# Designing a minibinder against an archaeal prolyl isomerase

The target was a peptidyl-prolyl cis-trans isomerase from Archaea, possibly a single domain of the protein. Such enzymes speed the rotation of the peptide bond preceding proline.

The site had two main parts: a pocket of aromatic and aliphatic side chains, and a stretch of strands and loops offering exposed methionines and backbone groups. The binder had 77 residues, with three helices and connecting loops.

Target sequence: MLLASGCTDTGNDGGAGESVKAGDTVHVDYVGKLENGTVFDTSIEEVAVEAGIYIEGRDYSPLTFEAGAGQMITGFDEGVIGMKVGEEKTLTIPPEDAYGEYDEANIQAVPLEDLGLPEPPVEGQKLMTMYGTRVTVLSANETHATIDFNHELAGKTLIFDITLVSIGSS

Starting binder: LRLVLFSAENEEAARRFMEEYENRSYRPPGRPPRTLEEAKRRVREAFERALRRYGEDEEMRRALEELRRRIEEGWRQ

All structures and outcomes were computed rather than measured, with each change judged by how a structure prediction model scored the interface. In each trial, a script made one or two swaps in the current lead, initially the starting binder.

## The N-terminal segment and central loop

Trial 1 combined L1V and L5T. Binder L1 had rested on target F149, and L5 on target L115, L117 and L127. The pair was level with the starting binder by the score and was dropped. V1 had no stable contact, while T5 touched L117 and hydrogen-bonded to the backbone of L115 and G116. Those bonds may have offset the lost hydrophobic packing.

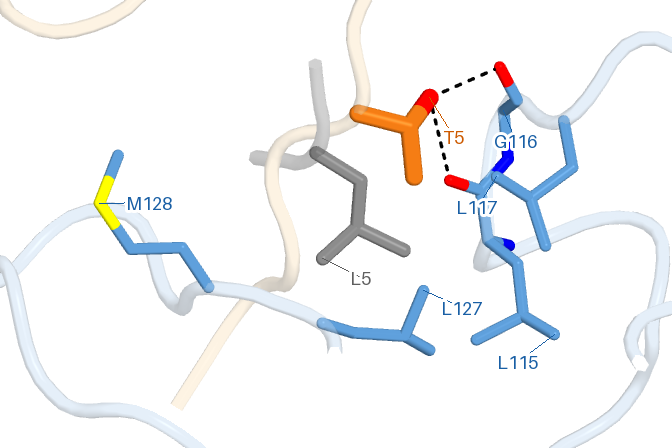
L5T near target L115, G116, L117 and L127, with the old side chain gray, the new one orange and target residues blue. Throughout, dashed lines are the polar contacts of just the one model drawn; the text follows the consensus of the predictions, so the two can differ.

Trial 2 made G30R in the central loop, where the glycine backbone had hydrogen-bonded to target Y99. By the score, the variant was superior, and it became the current lead. R30 kept that bond and added packing against target M72. Glycine has no side chain to bury, so covering the methionine plausibly helped.

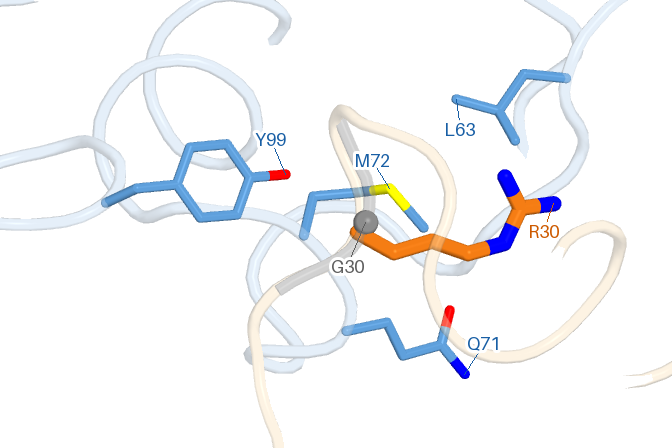
G30R beside target L63, Q71, M72 and Y99.

Trial 3 tested R2K, at an arginine that only grazed target D114. The score was essentially unchanged, and R2 stayed. K2 found no lasting partner, suggesting that this position contributed little.

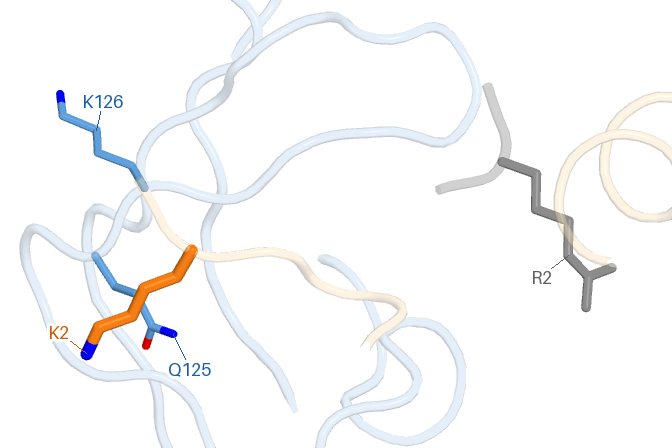
R2K near target Q125 and K126, with the old binder overlaid on the new pose.

## The pocket and its rim

Trial 4 introduced P28Q. The proline had lain against target F40, Y99 and L153, with a backbone hydrogen bond to Y30. This swap proved inferior by the score and was discarded. Q28 kept all but the Y99 contact, and binder R27 lost its packing on target R58. These small shifts did not clearly explain the decline.

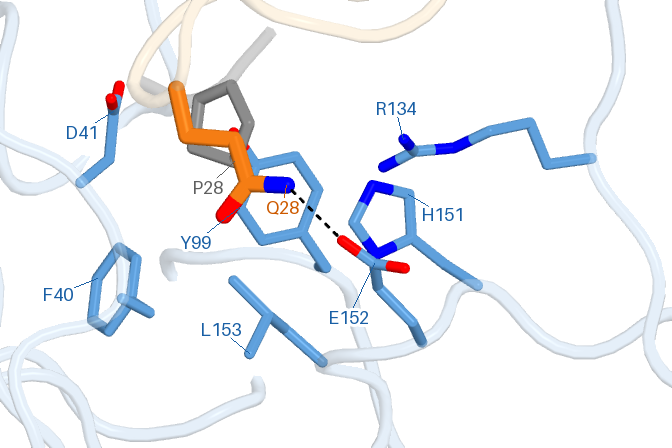
P28Q among target F40, Y99, E152 and L153.

Trial 5 moved one residue along, to P29I. Binder P29 had sat among target Y30, L63, I73, F76 and F160, forming a backbone hydrogen bond with I73. The variant was far inferior by the score, so proline remained. I29 reached much the same pocket, but binder P28 lost its bond to Y30, and R27 left target D41 and R58. Proline's ring restrains the backbone, and a branched isoleucine probably could not hold the same loop shape.

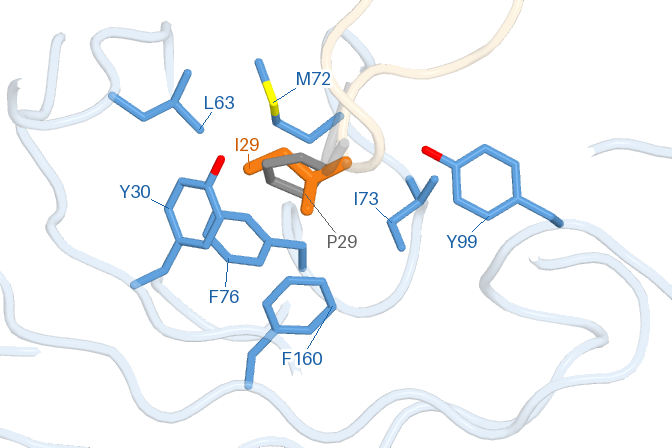
I29 from the P29I swap among target Y30, L63, M72, I73, F76 and F160.

## The exposed strand and helix 1

Trial 6 paired V4L with M18I in helix 1. Binder V4 had touched target M130, and M18 had touched target M128. Together the swaps were superior by the score, and both entered the current lead. L4 formed a backbone-to-backbone hydrogen bond with M128, while I18 still packed against that residue. Better pairing with the target strand may have helped, but neither swap was isolated.

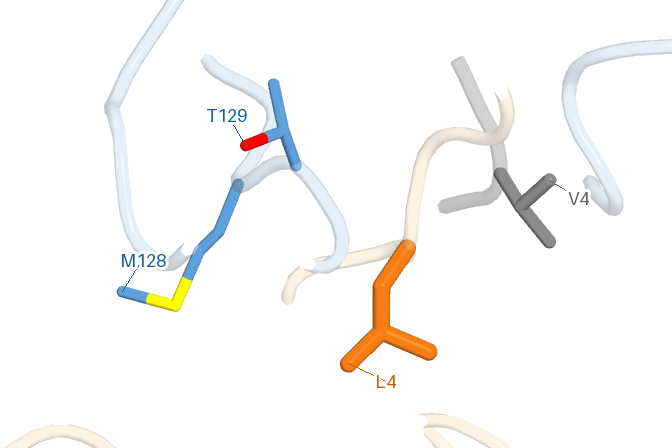
V4L near target M128 and T129, with the old binder overlaid on the new pose.

Trial 7 applied L4I to the leucine whose backbone bonded to target M128. The two designs were comparable by the score, and leucine was retained. I4 lacked the bond but packed on M128, T129 and M130, apparently an even trade.

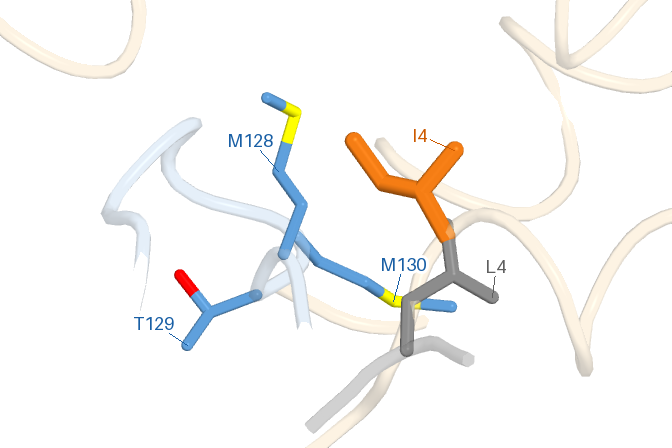
L4I against target M128, T129 and M130.

Trial 8 joined L4V with E19Y. Binder L4 had its bond to target M128, whereas E19 had no regular partner. The score hardly moved, and neither swap was kept. V4 returned to target M130, and Y19 packed on target R58 and hydrogen-bonded to the G57 backbone. Either tyrosine compensated for valine, or leucine mattered little.

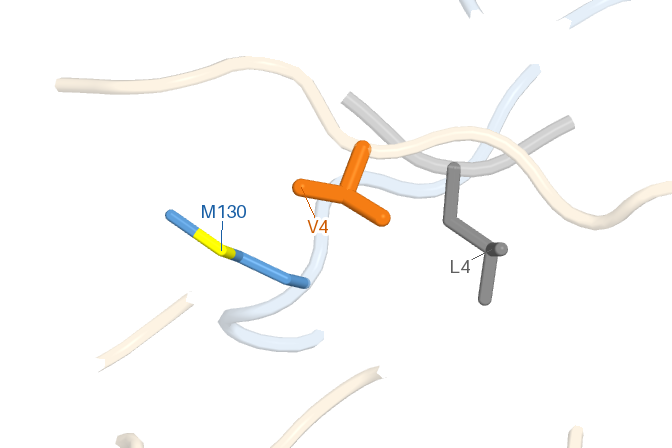
L4V beside target M130, with the old binder overlaid on the new pose.

Trial 9 made I18A, shortening a side chain that leaned on target M128. The variant tied with the current lead by the score, so I18 stayed. Alanine still reached M128, suggesting that bulk was unnecessary here.

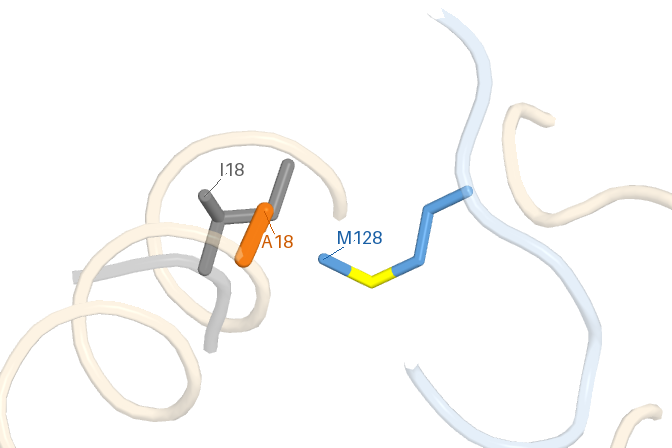
I18A next to target M128.

Trial 10 combined R2E and L4K. Binder R2 now had no consistent contact, and L4 was bonded to the target M128 backbone. No real difference emerged in the score, and the pair was set aside. E2 brushed target Q125 and K126, while K4 lay on L117. The segment seemed able to settle in several ways.

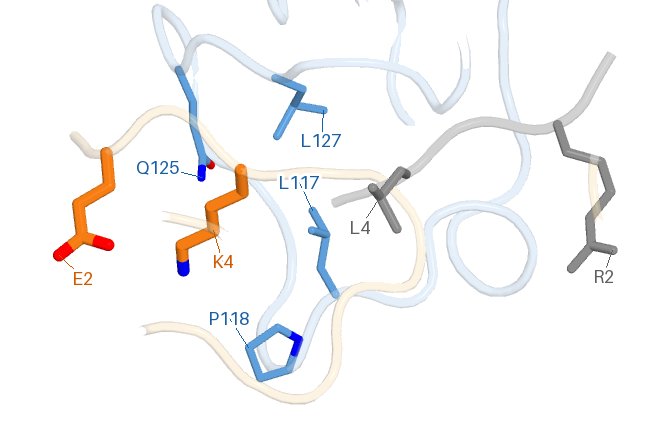
L4K and R2E near target L117, P118, Q125 and L127, with the old binder overlaid on the new pose.

## Both sides of the interface

Trial 11 brought together L5T and R31W. Binder L5 had only skimmed target G116, L117, L127 and M128. R31 had hydrogen-bonded to the backbone of target G70 and Q71 and packed on M72 and I73. By the score this variant was far inferior, and it was discarded. The model could not place it reliably, leaving no new contacts to interpret. Since L5T had been tolerated in trial 1, suspicion fell on R31W, though it was never tested alone. A rigid indole may fit poorly where a flexible arginine could both pack and donate hydrogen bonds.

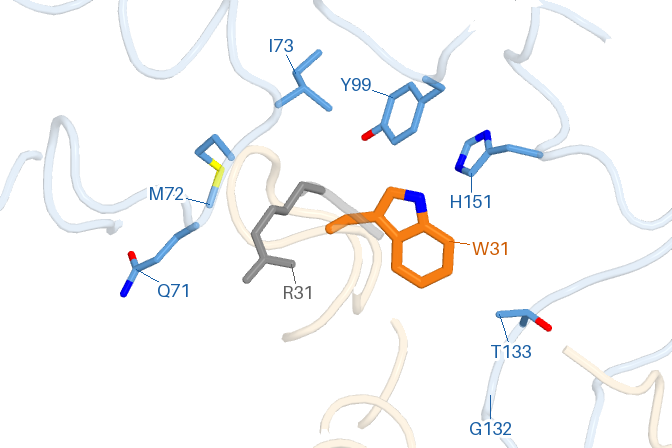
R31W near target Q71, M72, I73 and Y99, with the variant overlaid on the earlier design's pose.

Trial 12 tried L5H at the same lightly engaged leucine. It scored on a par with the current lead and was not adopted. H5 packed on target P118, while binder W75 lost its packing on target M130. Position 5 evidently had room for a polar ring.

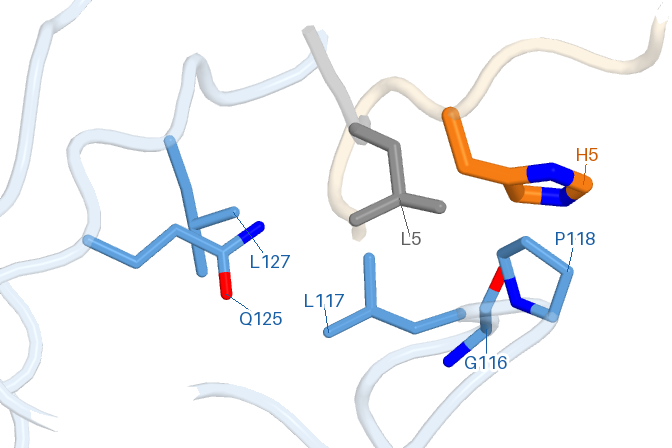
L5H near target G116, L117, P118 and L127.

Trial 13 coupled Y26E with P28G. Binder Y26 had rested on target R134, and P28 had contacted target Y30, F40, Y99 and L153. The outcome was a draw by the score, and neither swap carried forward. E26 had no steady partner and G28 made only glancing contacts. Binder R27 also moved away from target R58, so relief of like-charge repulsion may have balanced the lost packing.

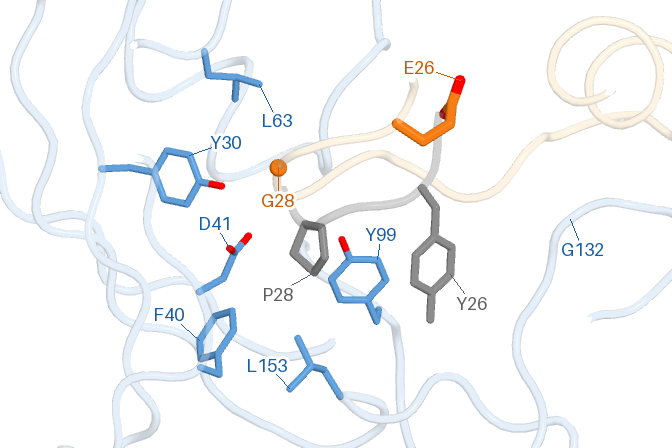
P28G and Y26E near target Y30, F40, D41, L63 and Y99.

Trial 14 made R30H, where arginine had packed on target M72 and bonded through its backbone to Y99. The score held steady, and R30 remained. Histidine preserved both interactions, suggesting that covering M72 mattered more than arginine's charge.

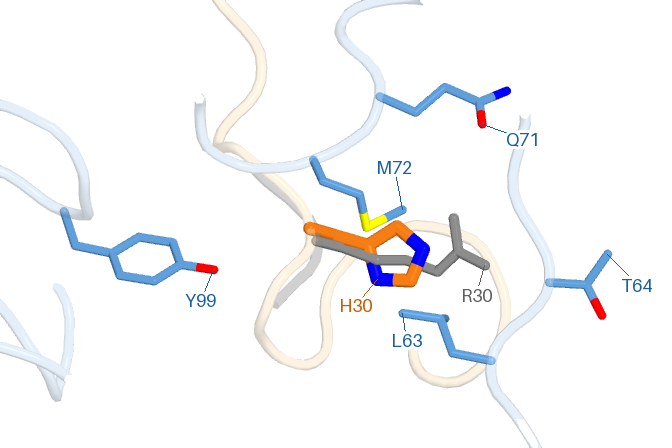
R30H beside target L63, T64, M72 and Y99.

Trial 15 combined N10Q with P28Q. Binder N10 had lacked a stable contact, while P28 still lay on target F40, Y99 and L153 and bonded to Y30. The combination was superior by the score and became the current lead. Q10 packed on target P118 and E119 and hydrogen-bonded to the E119 backbone. Q28 kept the Y30 bond and added one to target E152. Binder L4 and L5 also made backbone bonds with target M130 and L115, respectively. Glutamine's extra reach at position 10 may have anchored this segment. However, N10Q was never tested alone, and P28Q, inferior in trial 4, now sat in a different background.

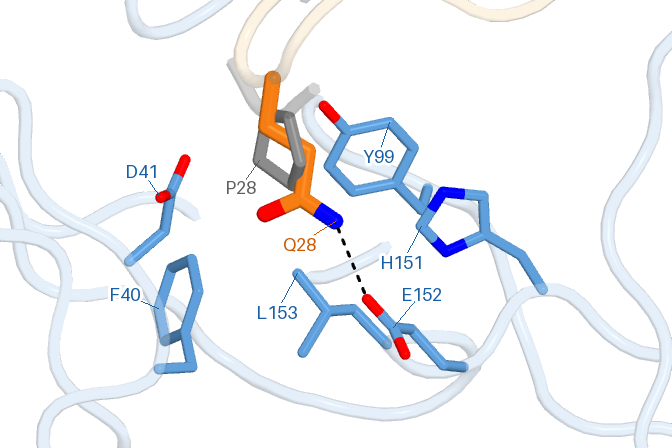
P28Q near target F40, Y99, H151, E152 and L153.

Trial 16 paired R2K with Y26E. Binder R2 had only brushed target M130, and Y26 no longer had a steady partner. The result was equivalent by the score, leaving the current lead in place. K2 likewise grazed M130 and E26 stayed unengaged, so both positions appeared peripheral.

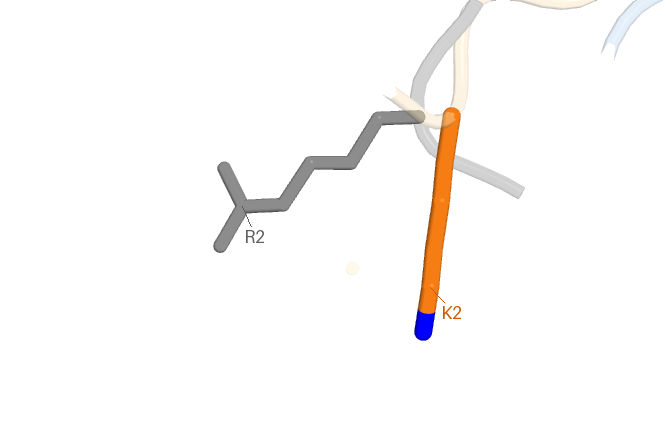
R2K, with no target residue close enough to be drawn.

## The whole interface

The best design came from trial 15 and carried V4L, N10Q, M18I, P28Q and G30R. It was far superior to the starting binder by the score, and its interface was predicted with confidence.

Final binder: LRLLLFSAEQEEAARRFIEEYENRSYRQPRRPPRTLEEAKRRVREAFERALRRYGEDEEMRRALEELRRRIEEGWRQ

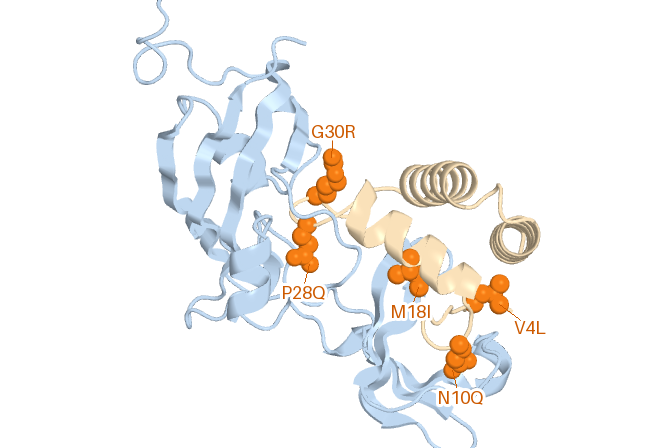
The final complex, with the target pale blue, the binder pale orange and side chains that differ from the start as orange spheres.

The predictions favored a central loop with proline at position 29, seated in the pocket around target Y30, I73, F76 and F160. At position 30 they favored a side chain able to cover target M72, either arginine or histidine. At position 31 they supported keeping arginine along target G70 to I73.

On the other side, the predictions favored backbone pairing of binder residues 4 to 6 with target L115, M128 and M130, along with glutamine at position 10 when accompanied by Q28. Positions 2, 4, 5, 18 and 26 tolerated varied side chains. Binder F17, Y21, L36, V43, I71 and W75 covered target M128, M130 and Y131, and binder E22 formed a salt bridge with target R134, but none of these was varied. The changes to avoid, by these predictions, were isoleucine at position 29, probably tryptophan at position 31, and P28Q on its own.